The target is a Nudix hydrolase domain-containing protein from the Parcubacteria group. Its binding site spans several strands and neighbouring loops, mixing nonpolar side chains with charged ones.

Target sequence: MIKGYDFIGIAAIPFLHDGKGKYLVGLRTDKCRDEHFTWEPLGGGGVKFGEKIEDAIKREVKEETGSEPFNLEYLGMREPIREHDGKKTHWIAFDYRAEVNPDEVKIMEPDKCAEIRWCTIEEIPTPRHSQFDLFLESYKNKL

Starting minibinder, 65 residues: SEEEGEAEETPENFEQIDALVEYQLGRPPSENVRKMVRRLAKKSPAFKEKFKPLLKQIEEMEAAQ

In silico complex, binder last:
């Protein structure tokens, strides 16, 4: 059984920031499933059975950046129902802001992430992952 | 997870490549970007052509070292 395809997946999506008005974005590679060469936040992923959502954030952020997030702030929920190669996916995403120490951050998964940038909301490069555009629109008054 | 990261041969996404090239002009590309671009250029003449301005920039920057 495949999460998000055969049953509803739960995702936790942090937008990592430095506590000084800058956010972390990463460039997707050709080895990602889709939306190659687009910018997105780092540290998102599926919540495992028996895992609390904020613990999933800490795990994924560590796996992708090597850093430990703190000051986790819940922003809201999204329910993307999408299609990939003719197959529907269904996720419930719990979205956060989370602070990290920029000195701890590095690219831990270079096959999937080619570059990272610290930028203000206005400086975020284009094109962006479609779900990242929706995230930014949904939470513009909270970021 | 294996569901999110399991991808077949990806279709070419050339409009996003044009945006990446524009972003990188005048900026030193990271080691990961340089490796990715070179790998893709070896894989396909179409990628080599789309990345040509960035490949030229990389060579010029390395020659200036």
């Amino acid at each position: 059984m495949i999460k998000g395809y055969d049953f509803i997946g739960i995702a936790a999506i942090p937008f990592l920031h430095d506590g000084k008005g800058k956010y972390l974005v990463g460039l997707r590679t050709d080895k990602c499933r889709d939306e190659h060469f687009t910018w997105e936040p780092l540290g998102g992923g599926g919540v495992k059975f028996g895992e609390k959502i904020e613990d999933a954030i800490k795990r994924e952020v560590k796996e992708e950046t090597g850093s430990e997030p703190f000051n986790l702030e819940y922003l809201g929920m999204r329910e993307p129902i999408r299609e990939h190669d003719g197959k529907k996916t269904h996720w419930i995403a719990f979205d956060y802001r989370a602070e990290v120490n920029p000195d701890e951050v590095k690219i831990m998964e270079p096959d999937k992430c080619a570059e990272i940038r610290w930028c203000t909301i206005e400086e975020i490069p284009t094109p962006r992952h479609s779900q990242f555009d929706l995230f930014l629109e949904s939470y513009k008054n909270k970021l | 997870s294996e569901e999110e990261g399991e991808a077949e041969e990806t279709p070419e996404n050339f409009e996003q490549i044009d945006a990446l090239v524009e972003y990188q002009l005048g900026r030193p590309p990271s080691e990961n970007v340089r490796k990715m671009v070179r790998r893709l250029a070896k894989k396909s003449p179409a990628f080599k052509e789309k990345f040509k301005p960035l490949l030229k920039q990389i060579e010029e920057m390395e020659a200036a070292q």

At the start, binder helix 1 lies against target L27, F37, W39 and P127, while helix 2 reaches target T29, D30, F37, A114 and E115. Each design is compared with the parent, meaning the best design so far. All structures and binding outcomes here are computed from modelled interfaces, not measured.

The first design, E4→M/Y23→H/V33→D/R39→K, is expected to weaken the complex greatly. No reliable pose emerges, so only the parent's contacts offer clues. Binder Y23 lies against target W39 and P125 and hydrogen-bonds to R117, a span histidine may not cover. Aspartate at binder position 33 would also bring a negative charge toward target E115.

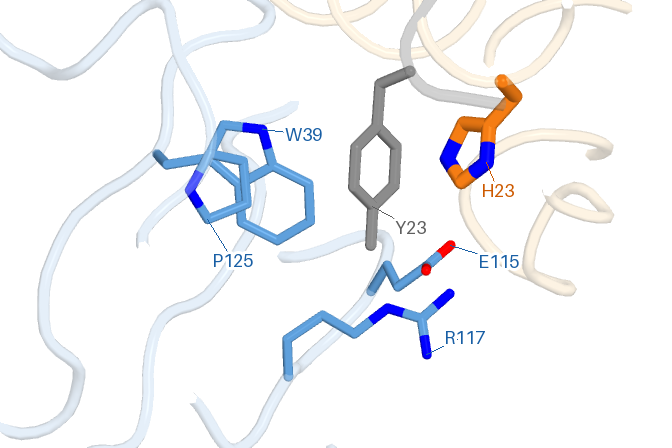
Y23→H laid onto the parent's pose, with the old side chain gray, the new one orange, and target W39, E115, R117 and P125 blue. Dashes in these pictures mark polar contacts in a single prediction; the discussion ignores those that don't recur across predictions.

The predicted binding call for E3→Y/A19→I/M36→F/L40→I is a large loss. The variant cannot be placed with confidence. In the parent, M36 and L40 both touch target F37, and a rigid ring or a β-branched side chain may fit there less well despite being hydrophobic.

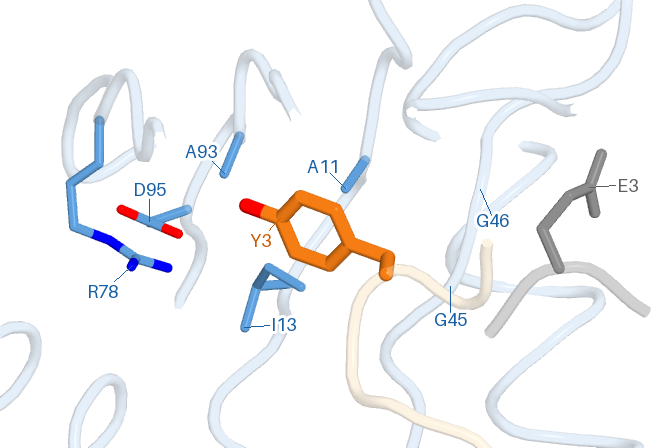
E3→Y laid onto the parent's pose, with target residues including I13, R78 and D95.

For A7→E/A19→K, the computed verdict is strongly detrimental. Binder A7 has no steady partner in the parent, while A19 touches target P127. A proline ring offers nothing to balance lysine's charge, but without a dependable pose this explanation is tentative.

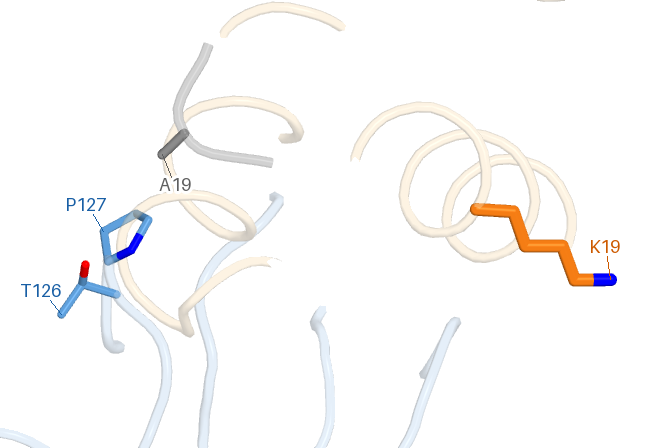
A19→K laid onto the parent's pose beside target T126 and P127.

If we introduce Q16→R/R39→G, we see much tighter predicted binding. Binder R16 keeps glutamine's contacts with target F37, T38 and P127 and adds E35, an acidic neighbour that plausibly suits a long, positive side chain. Binder G39 gives up a salt bridge to target D30 but escapes the like charge of K31. The pose shifts, and the binder's N-terminal loop engages: E6 pairs with target K31, and A7 forms a backbone hydrogen bond with target D30. Either edit could be responsible, and both pass into the new parent.

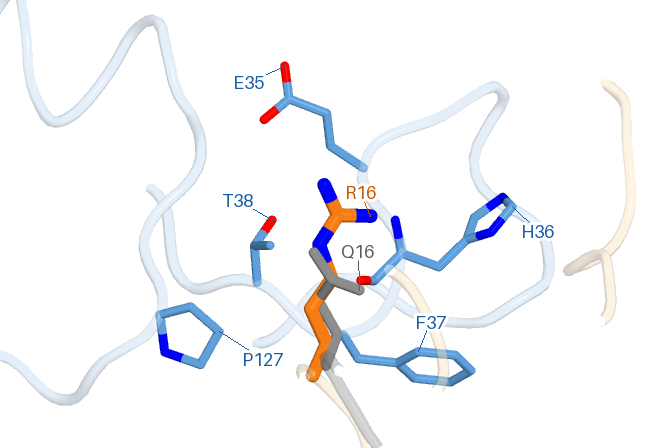
Q16→R with target E35, H36, F37, T38 and P127.

A19→F/V33→T is expected to weaken the complex severely. The edits enlarge the side chain facing target P127 and add a hydroxyl beside target A114. No trustworthy pose results, and the old contacts do not explain the loss.

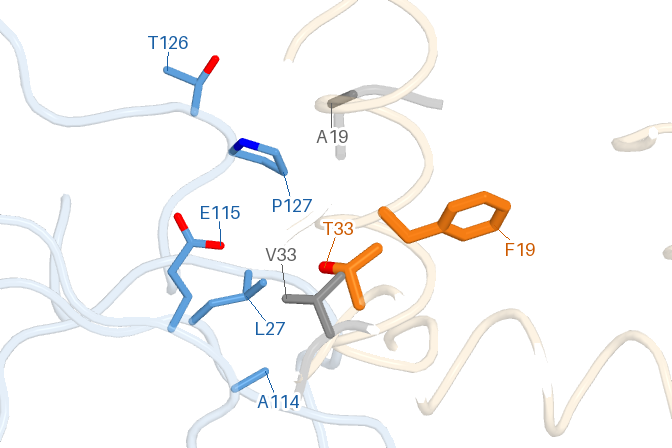
A19→F/V33→T laid onto the parent's pose, with target L27, A114, E115, T126 and P127.

The call for R16→K/V33→I is a large loss in predicted binding. Both edits look conservative, yet the variant has no convincing placement. Lysine lacks arginine's flat guanidinium group, which may matter near target E35 and F37, and isoleucine may crowd target A114.

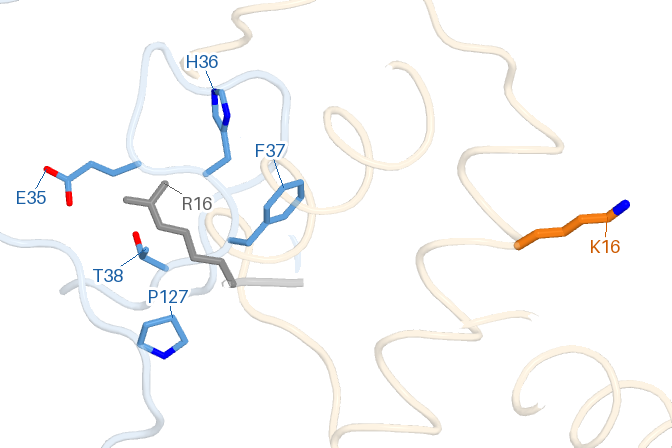
R16→K laid onto the parent's pose, with target E35, H36, F37, T38 and P127.

The modelled verdict on S1→L/E2→D/E3→R/S30→D is strongly detrimental. The parent's first three residues at most graze the target, whereas its S30 hydrogen-bonds to the backbone of target A114. Aspartate could lose that bond and repel target E115, although the new pose is too uncertain to confirm it.

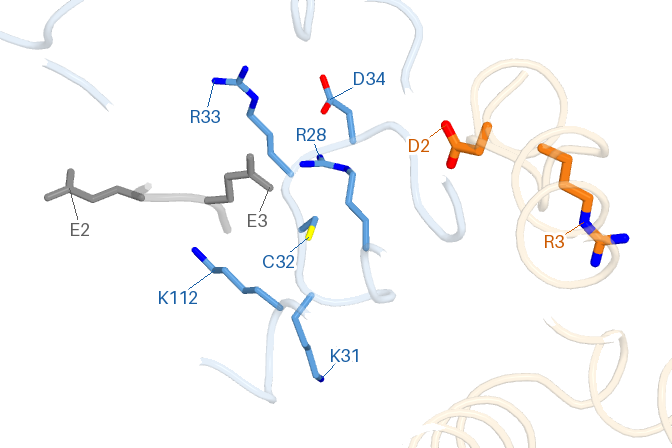
E2→D/E3→R laid onto the parent's pose, with target R28, K31, R33, D34 and K112.

With A19→F/Q24→Y, we see tighter predicted binding. Binder F19 extends alanine's contact with target P127 to T126. Binder Y24 hydrogen-bonds to target E115 as glutamine does, and also rests against it, so both rings probably bury more surface. The binder gains backbone hydrogen bonds from E3 to target R33 and from S30 to target E115, while its E6 loses the salt bridge. This design becomes the parent. Since A19→F also appears in a losing design, its companion edit evidently matters.

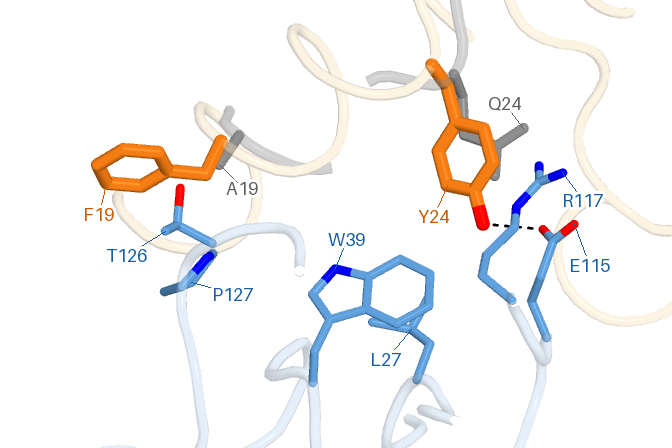
A19→F/Q24→Y with target L27, W39, E115, R117, T126 and P127.

E2→F/A7→S is expected to leave the complex far weaker. In this parent, E2 forms a salt bridge with target R28 and a hydrogen bond to the backbone of R33, neither of which a phenyl ring can supply. Binder A7 nestles against target D30, H36 and F37. Both edited positions lose steady contact, and the backbone bonds of binder E3 and G5 disappear, suggesting that the loop lets go as a unit.

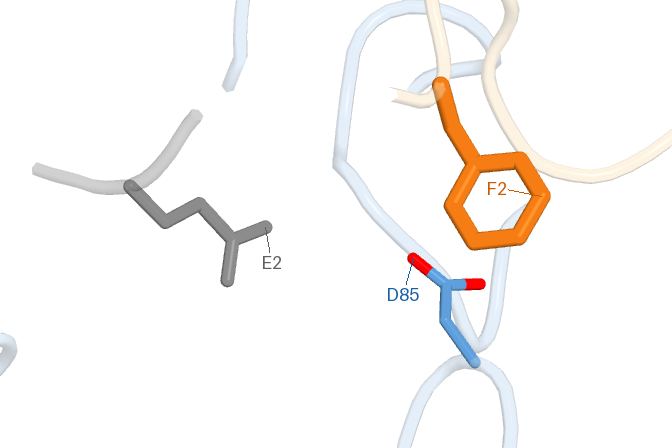
E2→F near target D85, with the parent laid onto the new pose.

The predicted call for N32→I/M36→Q is a large loss. In the parent, N32 touches target A114, and M36 lies across target T29, D30 and F37. Glutamine's polar amide may be a poor substitute for methionine beside that ring, but no reliable pose is available to check.

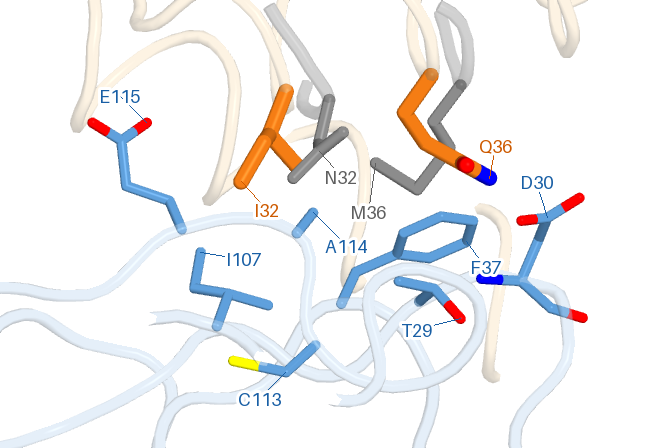
N32→I/M36→Q laid onto the parent's pose, with target residues including T29, D30, F37 and A114.

For E2→K/A7→L, the computed verdict is detrimental. Binder K2 trades the salt bridge with target R28 for one with E64, and binder L7 keeps alanine's contacts. The loop stays attached, which may limit the damage, but helix 1 loses contacts with target F37, T126 and P127.

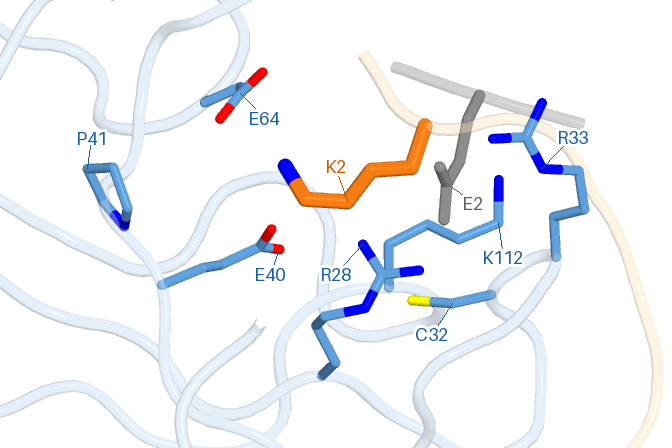
E2→K with target residues including R28, R33, E40, E64 and K112.

If we introduce E2→Q/E4→N/G5→R/L40→V, we see much looser predicted binding. The binder's neutral Q2 loses the salt bridge to target R28. Its R5 pairs with target D85 but gives up glycine's backbone bonds to K31 and C32, and its shorter V40 no longer reaches target F37. A new hydrogen bond from binder N4 to target K112 apparently cannot compensate.

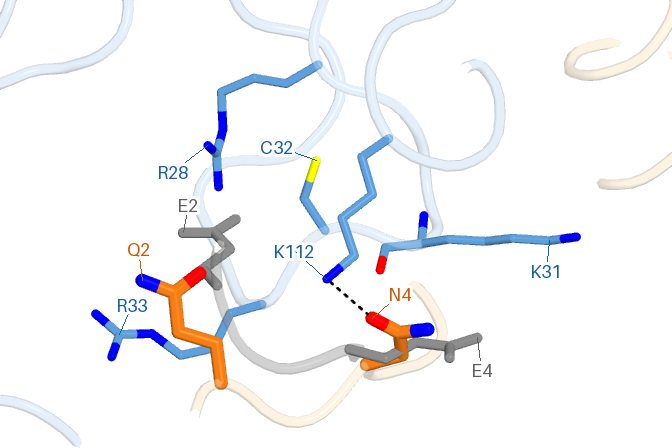
E2→Q/E4→N with target R28, K31, C32, R33 and K112.

E2→R/S30→D/V33→F/F51→V is expected to weaken the complex sharply. The pose is unresolved, but the parent's geometry suggests charge conflicts: binder R2 would face target R28, and binder D30 would sit by target E115. Phenylalanine at binder position 33 may also be too bulky beside target A114.

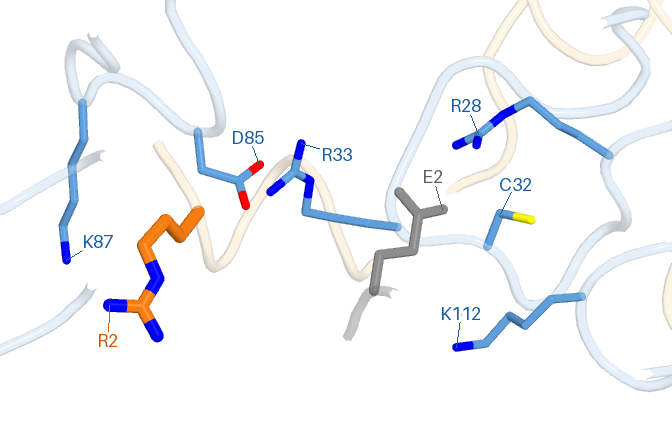
E2→R laid onto the parent's pose, with target R28, C32, R33, D85, K87 and K112.

The binding call for A7→H/N13→L is a large predicted loss. Binder L13 now touches target D30, H36 and F37, the patch alanine occupies in the parent, while binder H7 only hydrogen-bonds to the backbone of target D30. Binder E2 loses its hydrogen bonds to target R33 and K112, so the larger residues may be displacing the loop.

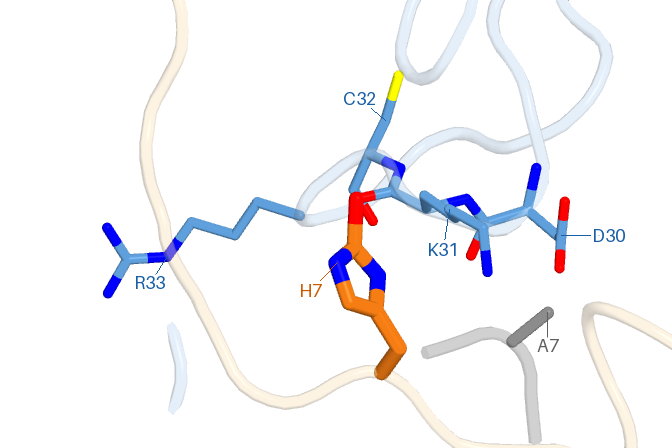
A7→H with target D30, K31, C32 and R33, the parent laid onto the new pose.

The modelled verdict on E3→Y/G5→Q is detrimental. The backbone bonds from these positions to target K31, C32 and R33 vanish, as does the salt bridge from binder E2 to target R28. Side-chain edits can thus disturb main-chain pairing, perhaps here because glycine permits a conformation or close approach that glutamine does not.

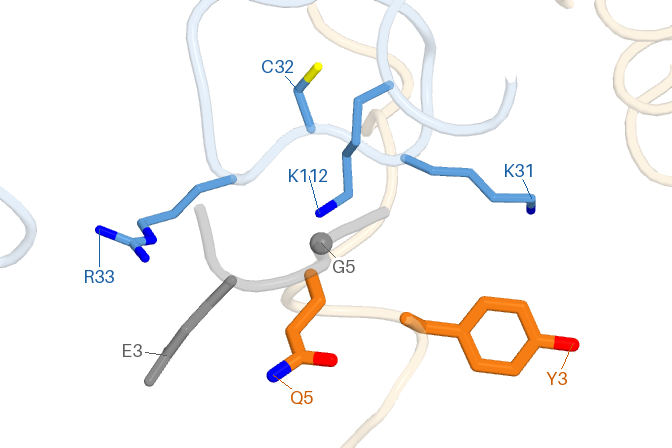
E3→Y/G5→Q with target K31, C32, R33 and K112.

With L25→K/E31→K/V33→T/G39→R, we see tighter predicted binding. Binder T33, similar to valine in shape, adds hydrogen bonds to target E115 and the backbone of A114. Binder R39 restores the salt bridge to target D30 despite nearby K31. Neither new lysine has a steady partner, and binder Y23 loses its hydrogen bond to target R117. All four edits carry forward. V33→T earlier accompanies a loss, and removing R39 a gain, so neither can be assumed helpful alone.

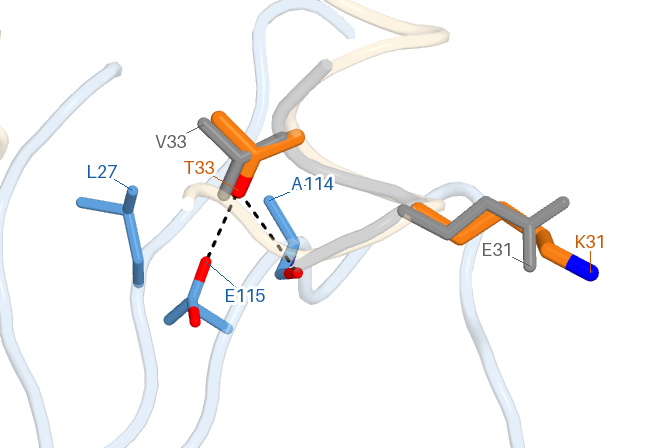
E31→K/V33→T with target L27, A114 and E115.

E2→W/M36→L is expected to weaken the complex. Binder W2 retains none of glutamate's contacts, including the salt bridge to target R28. Binder L36 still touches target T29 and D30 but misses F37 and A114, consistent with leucine's shorter reach.

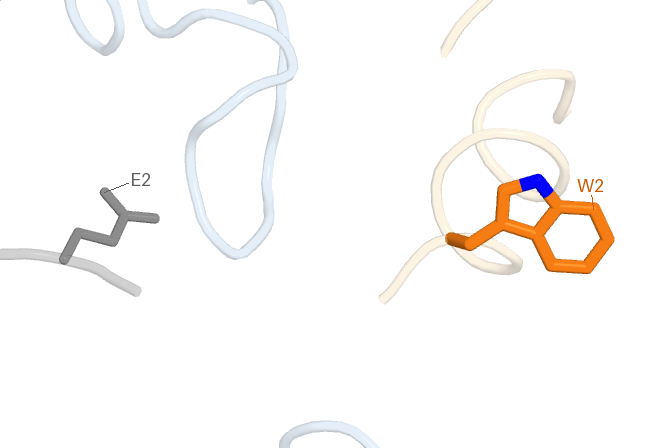
E2→W with the parent laid onto the new pose and no target residue close enough to draw.

The predicted call for G5→A/L20→P is a large loss. The pose shifts: binder A5 bonds to the backbone of target R33 instead of K31 and C32, and binder P20 touches target P127 instead of L27 and F37. Proline lacks a backbone amide hydrogen and may distort helix 1, so either edit could cause the rearrangement.

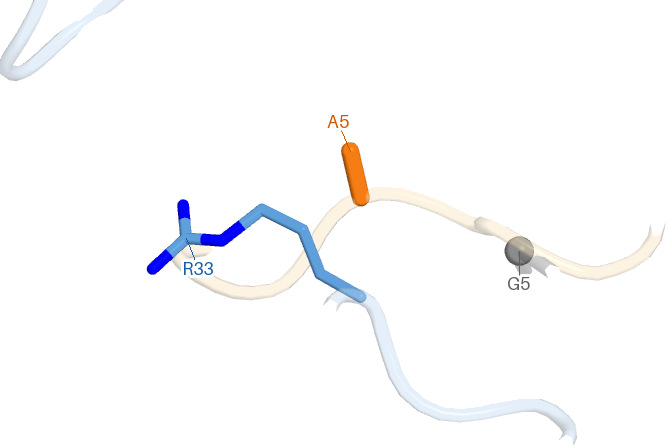
G5→A beside target R33, with the parent laid onto the new pose.

The best design overall carries Q16→R/A19→F/Q24→Y/L25→K/E31→K/V33→T, with position 39 back at arginine. Its interface is modelled with confidence, and it is predicted to bind far better than the start.

Final sequence: SEEEGEAEETPENFERIDFLVEYYKGRPPSKNTRKMVRRLAKKSPAFKEKFKPLLKQIEEMEAAQ

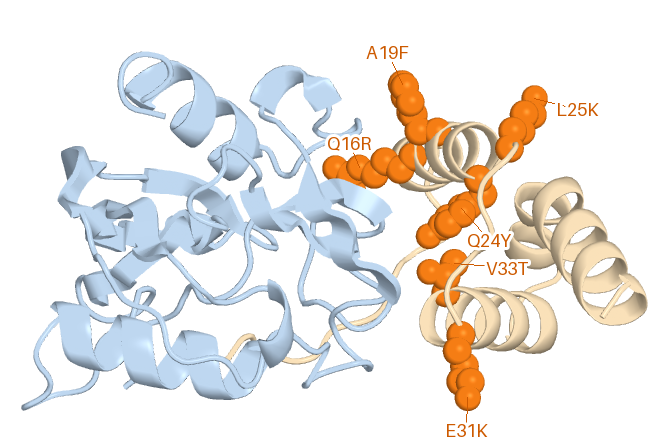
The final complex, with the target pale blue, the binder pale orange, and side chains that differ from the start as orange spheres.

Against this target, the predictions favor a binder whose N-terminal loop pairs backbone to backbone with target D30 through R33. That loop does best with glutamate at position 2 for target R28, glycine at 5, and a small alanine at 7 against target H36 and F37.

On helix 1, they favor arginine at 16 near target E35, nonpolar I17 and L20 against target F37, and aromatic residues at 19, 23 and 24 facing target P127, W39 and E115, respectively. The hydroxyl-bearing binder residues Y24, S30 and T33 supply hydrogen bonds around target A114 and E115. On helix 2, M36 and L40 provide the hydrophobic reach to target F37, while R39 can pair with target D30 but appears dispensable.

The predictions disfavor replacing binder E2, G5, A7 or M36, putting aspartate near target E115, introducing proline into helix 1, and using β-branched residues at position 40. Because every design combines edits, these preferences are inferences from recurring outcomes and contacts.